Substitutions in an antibody Fv against a DUF1203 protein from Hirschia

The binder covered a patch of strands and adjoining loops on a DUF1203 domain-containing protein from Hirschia, a surface mixing small hydrophobic side chains with amides, histidines and an aspartate. Every structure and binding effect described here was computed, and none was measured.

Target sequence: MSFQFHALSPEPFKHLFSLSDEDLMAHKAVRRKATSYPGAPCRVSLEDAVQGEEVILVQHAHLPVNSPYASSHAIYVRQGVEQAKPDIGEVPQLMRGRLMSVRAFSVNHMMVNADVVVGTELEKSIAQMFSIPQVDYLHMHYAKPGCFAASVTRV

Starting Fv, numbered sequentially along each chain: VH: EVKLVESGGGLVKPGGSLKLSCAASGFTFSIYDMSWIRQTPEKRLEWVATISAYLGRTYYPDSVKGRFTISKDNARNTLYLQMSSLRSGDTALYYCTRITYSPSGSLVWGQGTTVTVSS VL: DVLMTQTPLSLPVSLGDQASISCRSSQSLVDHFDNIYLEWYLQKPGQSPKLLIYKASNRASGVPDRFSGSGSGTDFTLKISRVEAEDLGVYYCFQSLTIPFTFGSGTKLEIK

Initially, heavy I31 and Y32 met the target loop around N66. Heavy D33 and S52 hydrogen-bonded to target H109, heavy Y54 to target H139, and heavy R57 formed a salt bridge with target D136. The light chain reached target V107, N108, V112 and Q134. Each step modified the working design, the best found up to then.

The first step changed heavy S to V at position 52, R to Y at position 57 and Y to D at position 101, plus light F to R at position 101. Set against the working design, this variant was predicted to be a much weaker binder. It could not be placed reliably on the target. The old residues had supplied a hydrogen bond, a salt bridge and aromatic packing, so no single loss could be blamed.

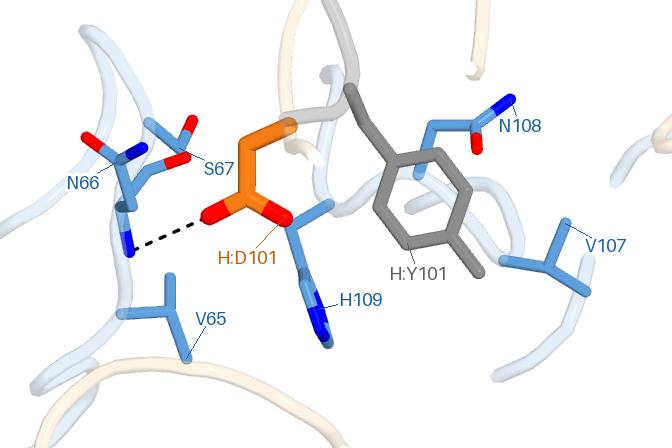
Heavy Y to D at position 101 near target N66, N108 and H109, with the old side chain gray, the new one orange and target residues blue. Each close-up shows one of several predicted models, with close polar atoms joined by dashes; only those that persist from model to model count as bonds in the text.

Next came heavy Y to H at position 54 and light H to N at position 32. The predicted outcome was a gain of affinity, and both were carried forward. Heavy H54 gave up tyrosine's contacts with target L63 and P64 but still lay against target Y137 and hydrogen-bonded to target H139. Light N32 grazed target Q134, and heavy L55 and R57 reached target H6 and T153. The smaller ring may have let the heavy loop settle closer, although neither substitution was tested alone.

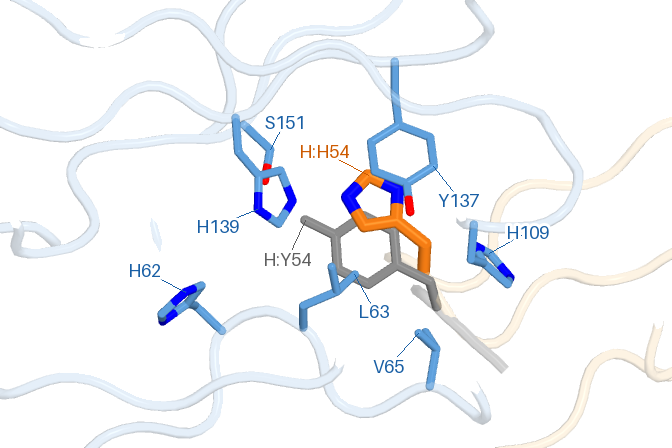
Heavy Y to H at position 54 among target L63, Y137 and H139.

With heavy S to E at position 52, modelled target engagement was sharply reduced. Both side chains only brushed target H109, while heavy L55 and Y59 lost their packing against target H6 and D136. Despite new contacts elsewhere, the loop seemed to accommodate a longer, charged residue poorly.

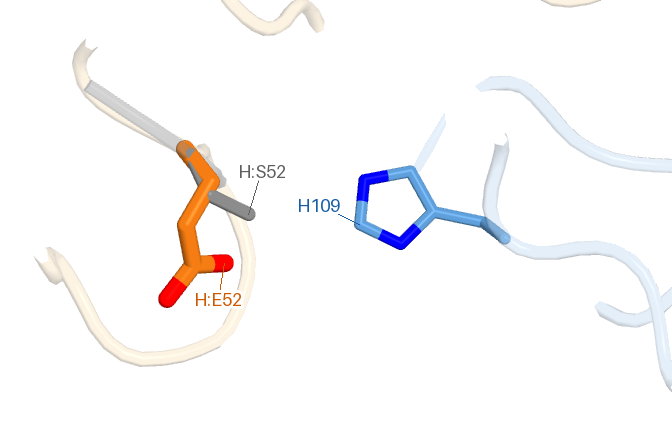
Heavy S to E at position 52 beside target H109.

The following step combined heavy D to Y at position 33 and H to K at position 54 with light F to W at position 33 and S to T at position 96. Its predicted effect was to reduce binding greatly. No dependable complex emerged. Both heavy residues had been hydrogen-bond partners of target histidines, which suggested a cause without establishing one.

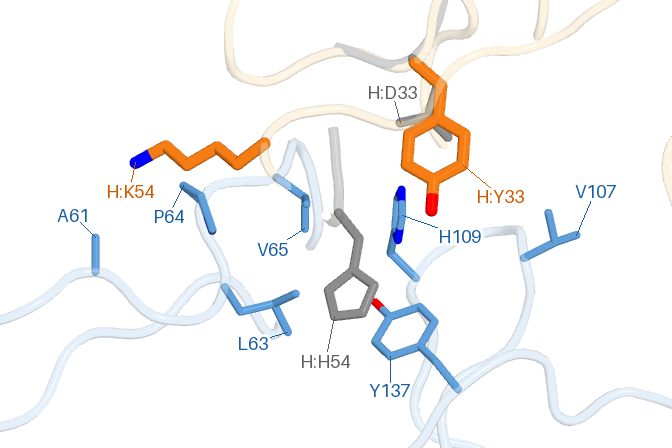
Heavy H to K at position 54 and D to Y at position 33, laid onto the earlier design's pose near target H109 and Y137.

With heavy I to T at position 31 and S to Y at position 52, the Fv was expected to bind far worse. Its placement was again uncertain. Threonine offered less hydrophobic surface for target P64 and V65, and tyrosine may have been too bulky beside target H109.

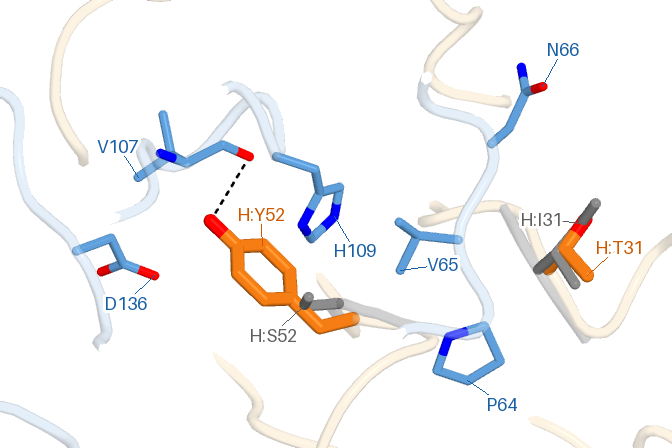
Heavy I to T at position 31 and S to Y at position 52 near target P64, V65 and H109.

Upon changing heavy I to V at position 31, D to L at position 33 and R to N at position 57, along with light N to H at position 32, the complex was predicted to form much less readily. Heavy V31 kept the backbone hydrogen bond to target N66, and light H32 found target N113. However, heavy L33 traded the hydrogen bond to target H109 for contact with target V107, and heavy N57 could not keep the salt bridge. The added packing apparently did not compensate.

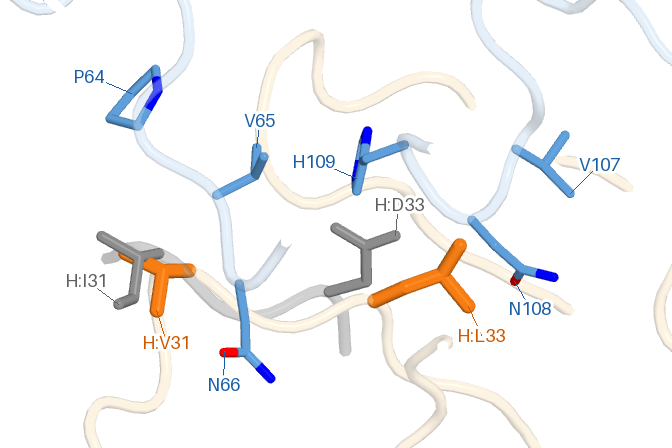
Heavy I to V at position 31 and D to L at position 33 near target V65, N66, V107 and H109.

The variant with heavy R to V at position 57 and light L to Y at position 97 was computed to be roughly equivalent to the working design, and was not kept. Heavy V57 lost touch with target D136 and T153, while light Y97 gained packing and a hydrogen bond with target Q134. Either these changes offset each other or neither mattered much.

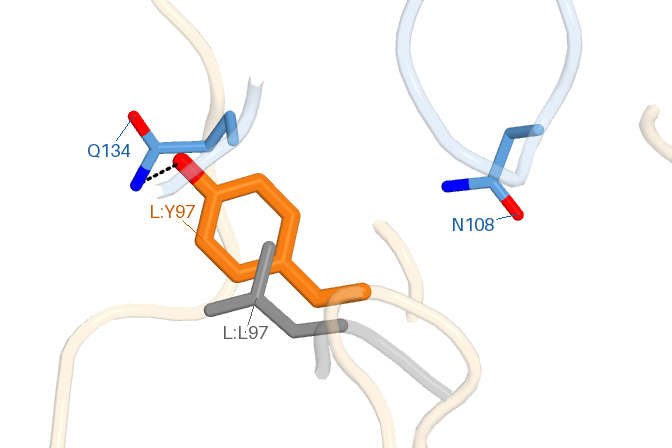
Light L to Y at position 97 near target N108 and Q134.

Another step changed heavy I to E at position 31, Y to K at position 32, D to G at position 33 and Y to F at position 101. The prediction was a large loss of affinity. The model gave no trustworthy arrangement. Charges had replaced side chains lying along the target's P64 to N66 loop, and glycine had removed the carboxylate facing target H109, so several causes were plausible.

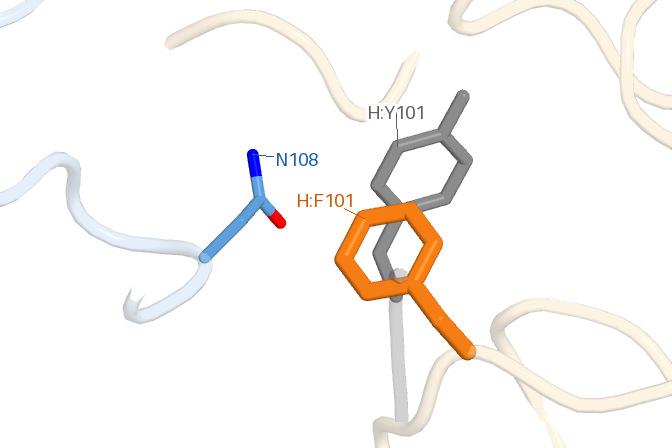
Heavy Y to F at position 101, laid onto the earlier design's pose beside target N108.

With heavy Y to N at position 32 and A to L at position 53, plus light D to T at position 31 and S to L at position 96, predicted engagement was reduced. Heavy N32 and the light L96 backbone hydrogen-bonded to target N66 and N108, respectively. But heavy I31 left target P64 and V65, and heavy H54 switched its hydrogen bond from target H139 to S151. The larger heavy L53, still against target V65, may have displaced its neighbours.

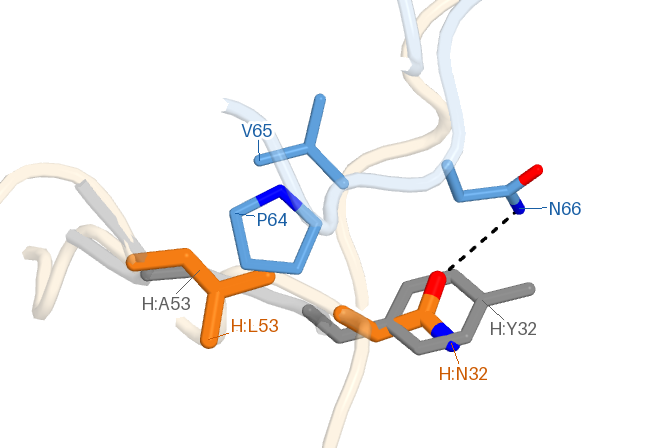
Heavy A to L at position 53 and Y to N at position 32 near target P64, V65 and N66.

Heavy A to L at position 53 was then combined with heavy L to P at position 55, light D to P at position 31 and light L to P at position 97. The computed effect was to weaken binding severely. Heavy L53 shifted from target V65 to P64, heavy P55 met target Y137 and T153 instead of H6, and heavy I31 again lost target V65. Proline restricts the backbone and may have distorted the loops, even though light P97 reached target Q134.

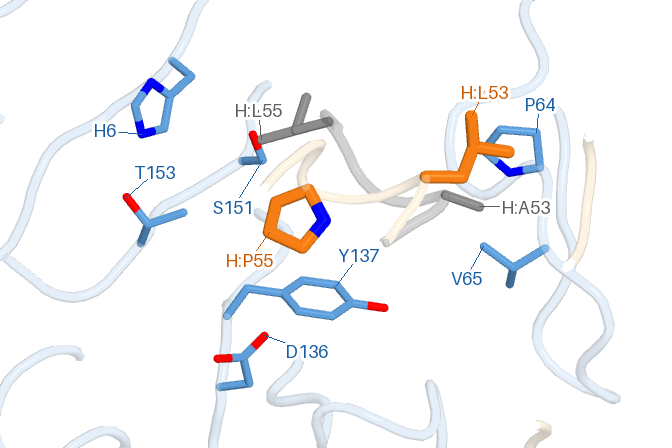
Heavy L to P at position 55 and A to L at position 53 near target H6, P64, V65 and Y137.

With heavy S to L at position 52 and light Y to S at position 37, the model indicated that the Fv probably bound worse. Heavy L52 rested against target H109, but light S37 was too short to reach target N108. As with glutamate at heavy position 52, heavy L55 and Y59 lost their packing with target H6 and D136, hinting that size was a problem there.

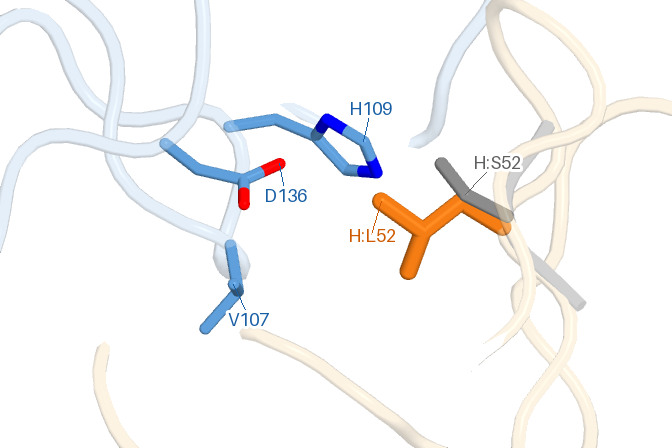
Heavy S to L at position 52 near target V107, H109 and D136.

After heavy H to Y at position 54 and Y to F at position 101, the complex was predicted to form less readily. Heavy Y54 regained target L63 and P64, and heavy F101 added target N66 and S67. Heavy I31 and L55, however, lost target P64 and H6. This fitted a preference for the smaller ring at position 54, without isolating it.

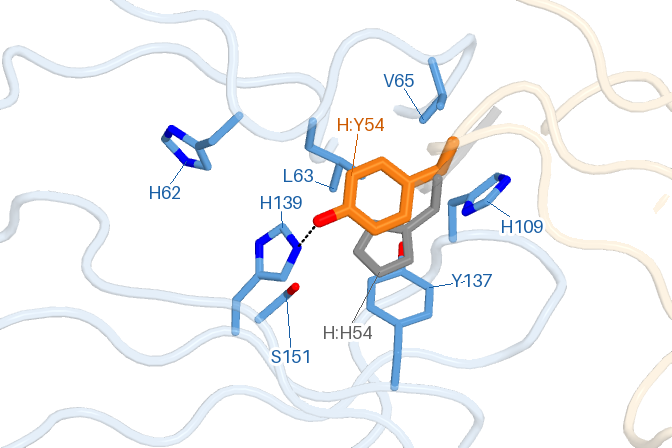
Heavy H to Y at position 54 among target L63, Y137 and H139.

The next variant had heavy T to G at position 100, with light F to N at position 33, A to V at position 56 and I to F at position 99. It was predicted to be a stronger binder and became the working design. Light N33 exchanged packing on target V112 for a hydrogen bond to the target M111 backbone. Light F99 kept contact with target V107, and light V56 stayed off the interface. Heavy S102 gained hydrogen bonds to the backbone of target N66 and N108, perhaps because glycine freed its loop. The credit belonged to the group.

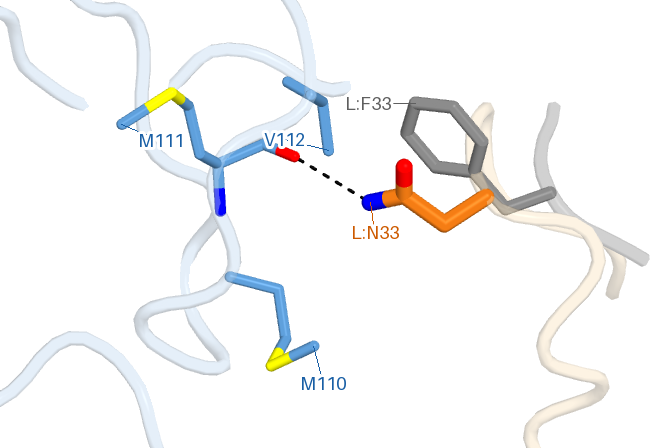
Light F to N at position 33 beside target M110, M111 and V112.

For heavy D to Y at position 33 alone, the predicted outcome was a large loss of affinity. The Fv had no reliable position on the target. Aspartate had hydrogen-bonded to target H109, and tyrosine, leucine and glycine had now all appeared here in much poorer variants. A short polar acceptor seemed to be what this histidine required.

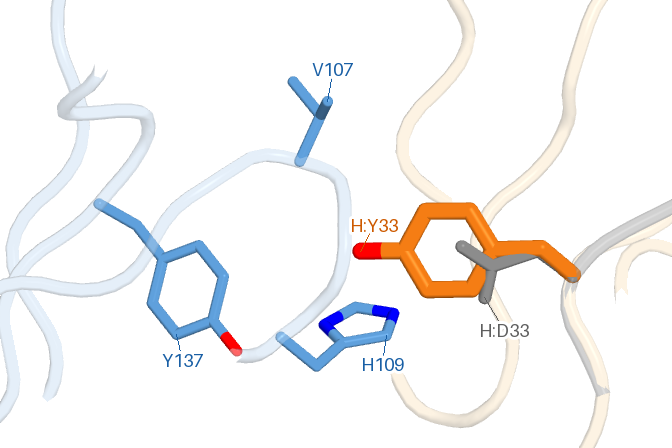
Heavy D to Y at position 33, laid onto the earlier design's pose near target V107, H109 and Y137.

With light T to L at position 98, predicted engagement improved, and the substitution was kept. Threonine had made no lasting contact, whereas leucine just reached target P133 and Q134. Heavy Y101 meanwhile left target S67 and P68. These contacts did not readily explain the gain.

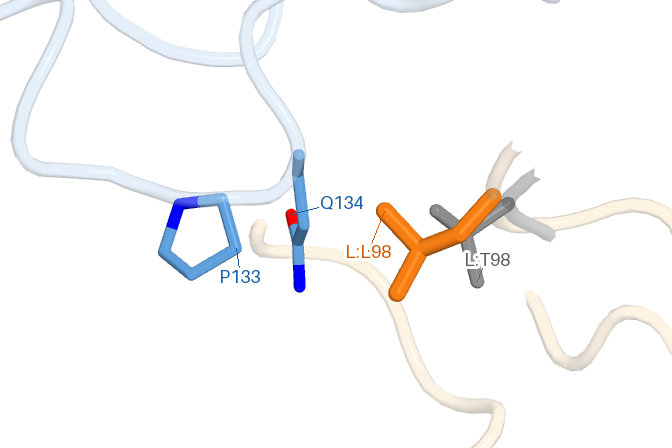
Light T to L at position 98 near target P133 and Q134.

A further step changed heavy H to Y at position 54, G to D at position 100 and S to D at position 102, plus light F to L at position 99. Its modelled effect was to reduce binding greatly. Light L99 still met target V107, and heavy D102 met target P68, but heavy D100 made no stable contact. With tyrosine at position 54, heavy L55 again lost target H6. Heavy R57 also left target T153, and light V30 lost its backbone hydrogen bond to target Q134, suggesting a broader shift.

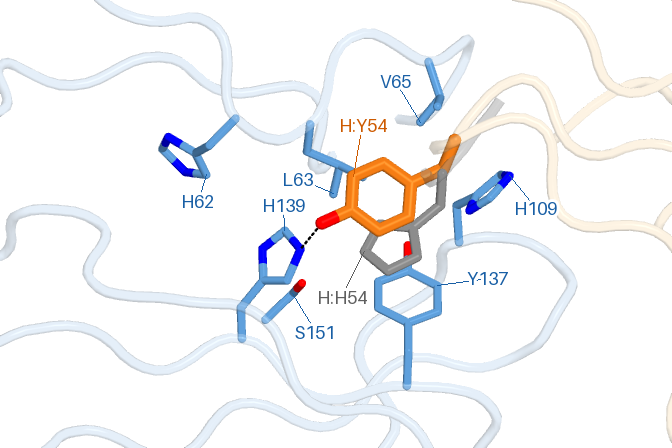
Heavy H to Y at position 54 among target L63, Y137 and H139.

The best design overall was the one reached with light T to L at position 98. It carried heavy H54 and G100 and light N32, N33, V56, L98 and F99. Its interface was modelled confidently, and it was predicted to bind far better than the starting Fv.

Final Fv: VH: EVKLVESGGGLVKPGGSLKLSCAASGFTFSIYDMSWIRQTPEKRLEWVATISAHLGRTYYPDSVKGRFTISKDNARNTLYLQMSSLRSGDTALYYCTRIGYSPSGSLVWGQGTTVTVSS VL: DVLMTQTPLSLPVSLGDQASISCRSSQSLVDNNDNIYLEWYLQKPGQSPKLLIYKVSNRASGVPDRFSGSGSGTDFTLKISRVEAEDLGVYYCFQSLLFPFTFGSGTKLEIK

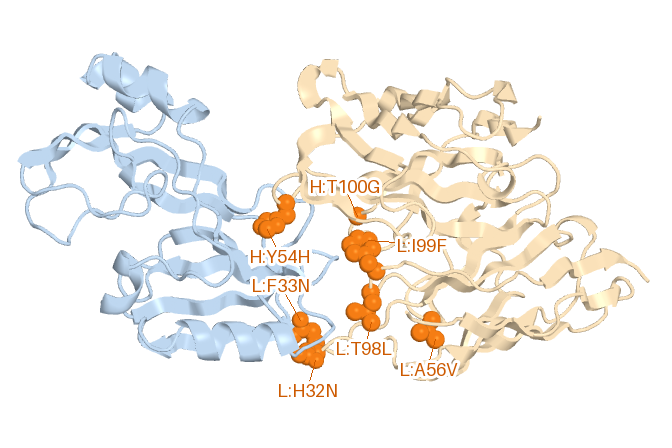
The final complex, with the target pale blue, the binder pale orange and side chains that differ from the start as orange spheres.

The predictions favored short polar partners for the target's histidines: aspartate at heavy 33 for H109 and, less certainly, histidine at heavy 54 for H139. They retained heavy I31, Y32 and a small A53 along the target's P64 to N66 loop, heavy L55 against target H6, and heavy Y59 hydrogen-bonded to target D136. The salt bridge from heavy R57 was absent from the final model and appeared dispensable.

On the light chain, the favored design offered asparagines at 32 and 33 to the backbone of target V112 and M111, phenylalanines at 99 and 101 to target V107, Y37 to target N108, and leucines at 97 and 98 around target Q134. Most of these were never tested singly. The clearest things to avoid were tyrosine at heavy 33 and glutamate at heavy 52. More tentatively, the predictions disfavored any enlargement of heavy 52 or 53, prolines in the contact loops, and packing gained at the expense of the hydrogen bonds to the target's histidines.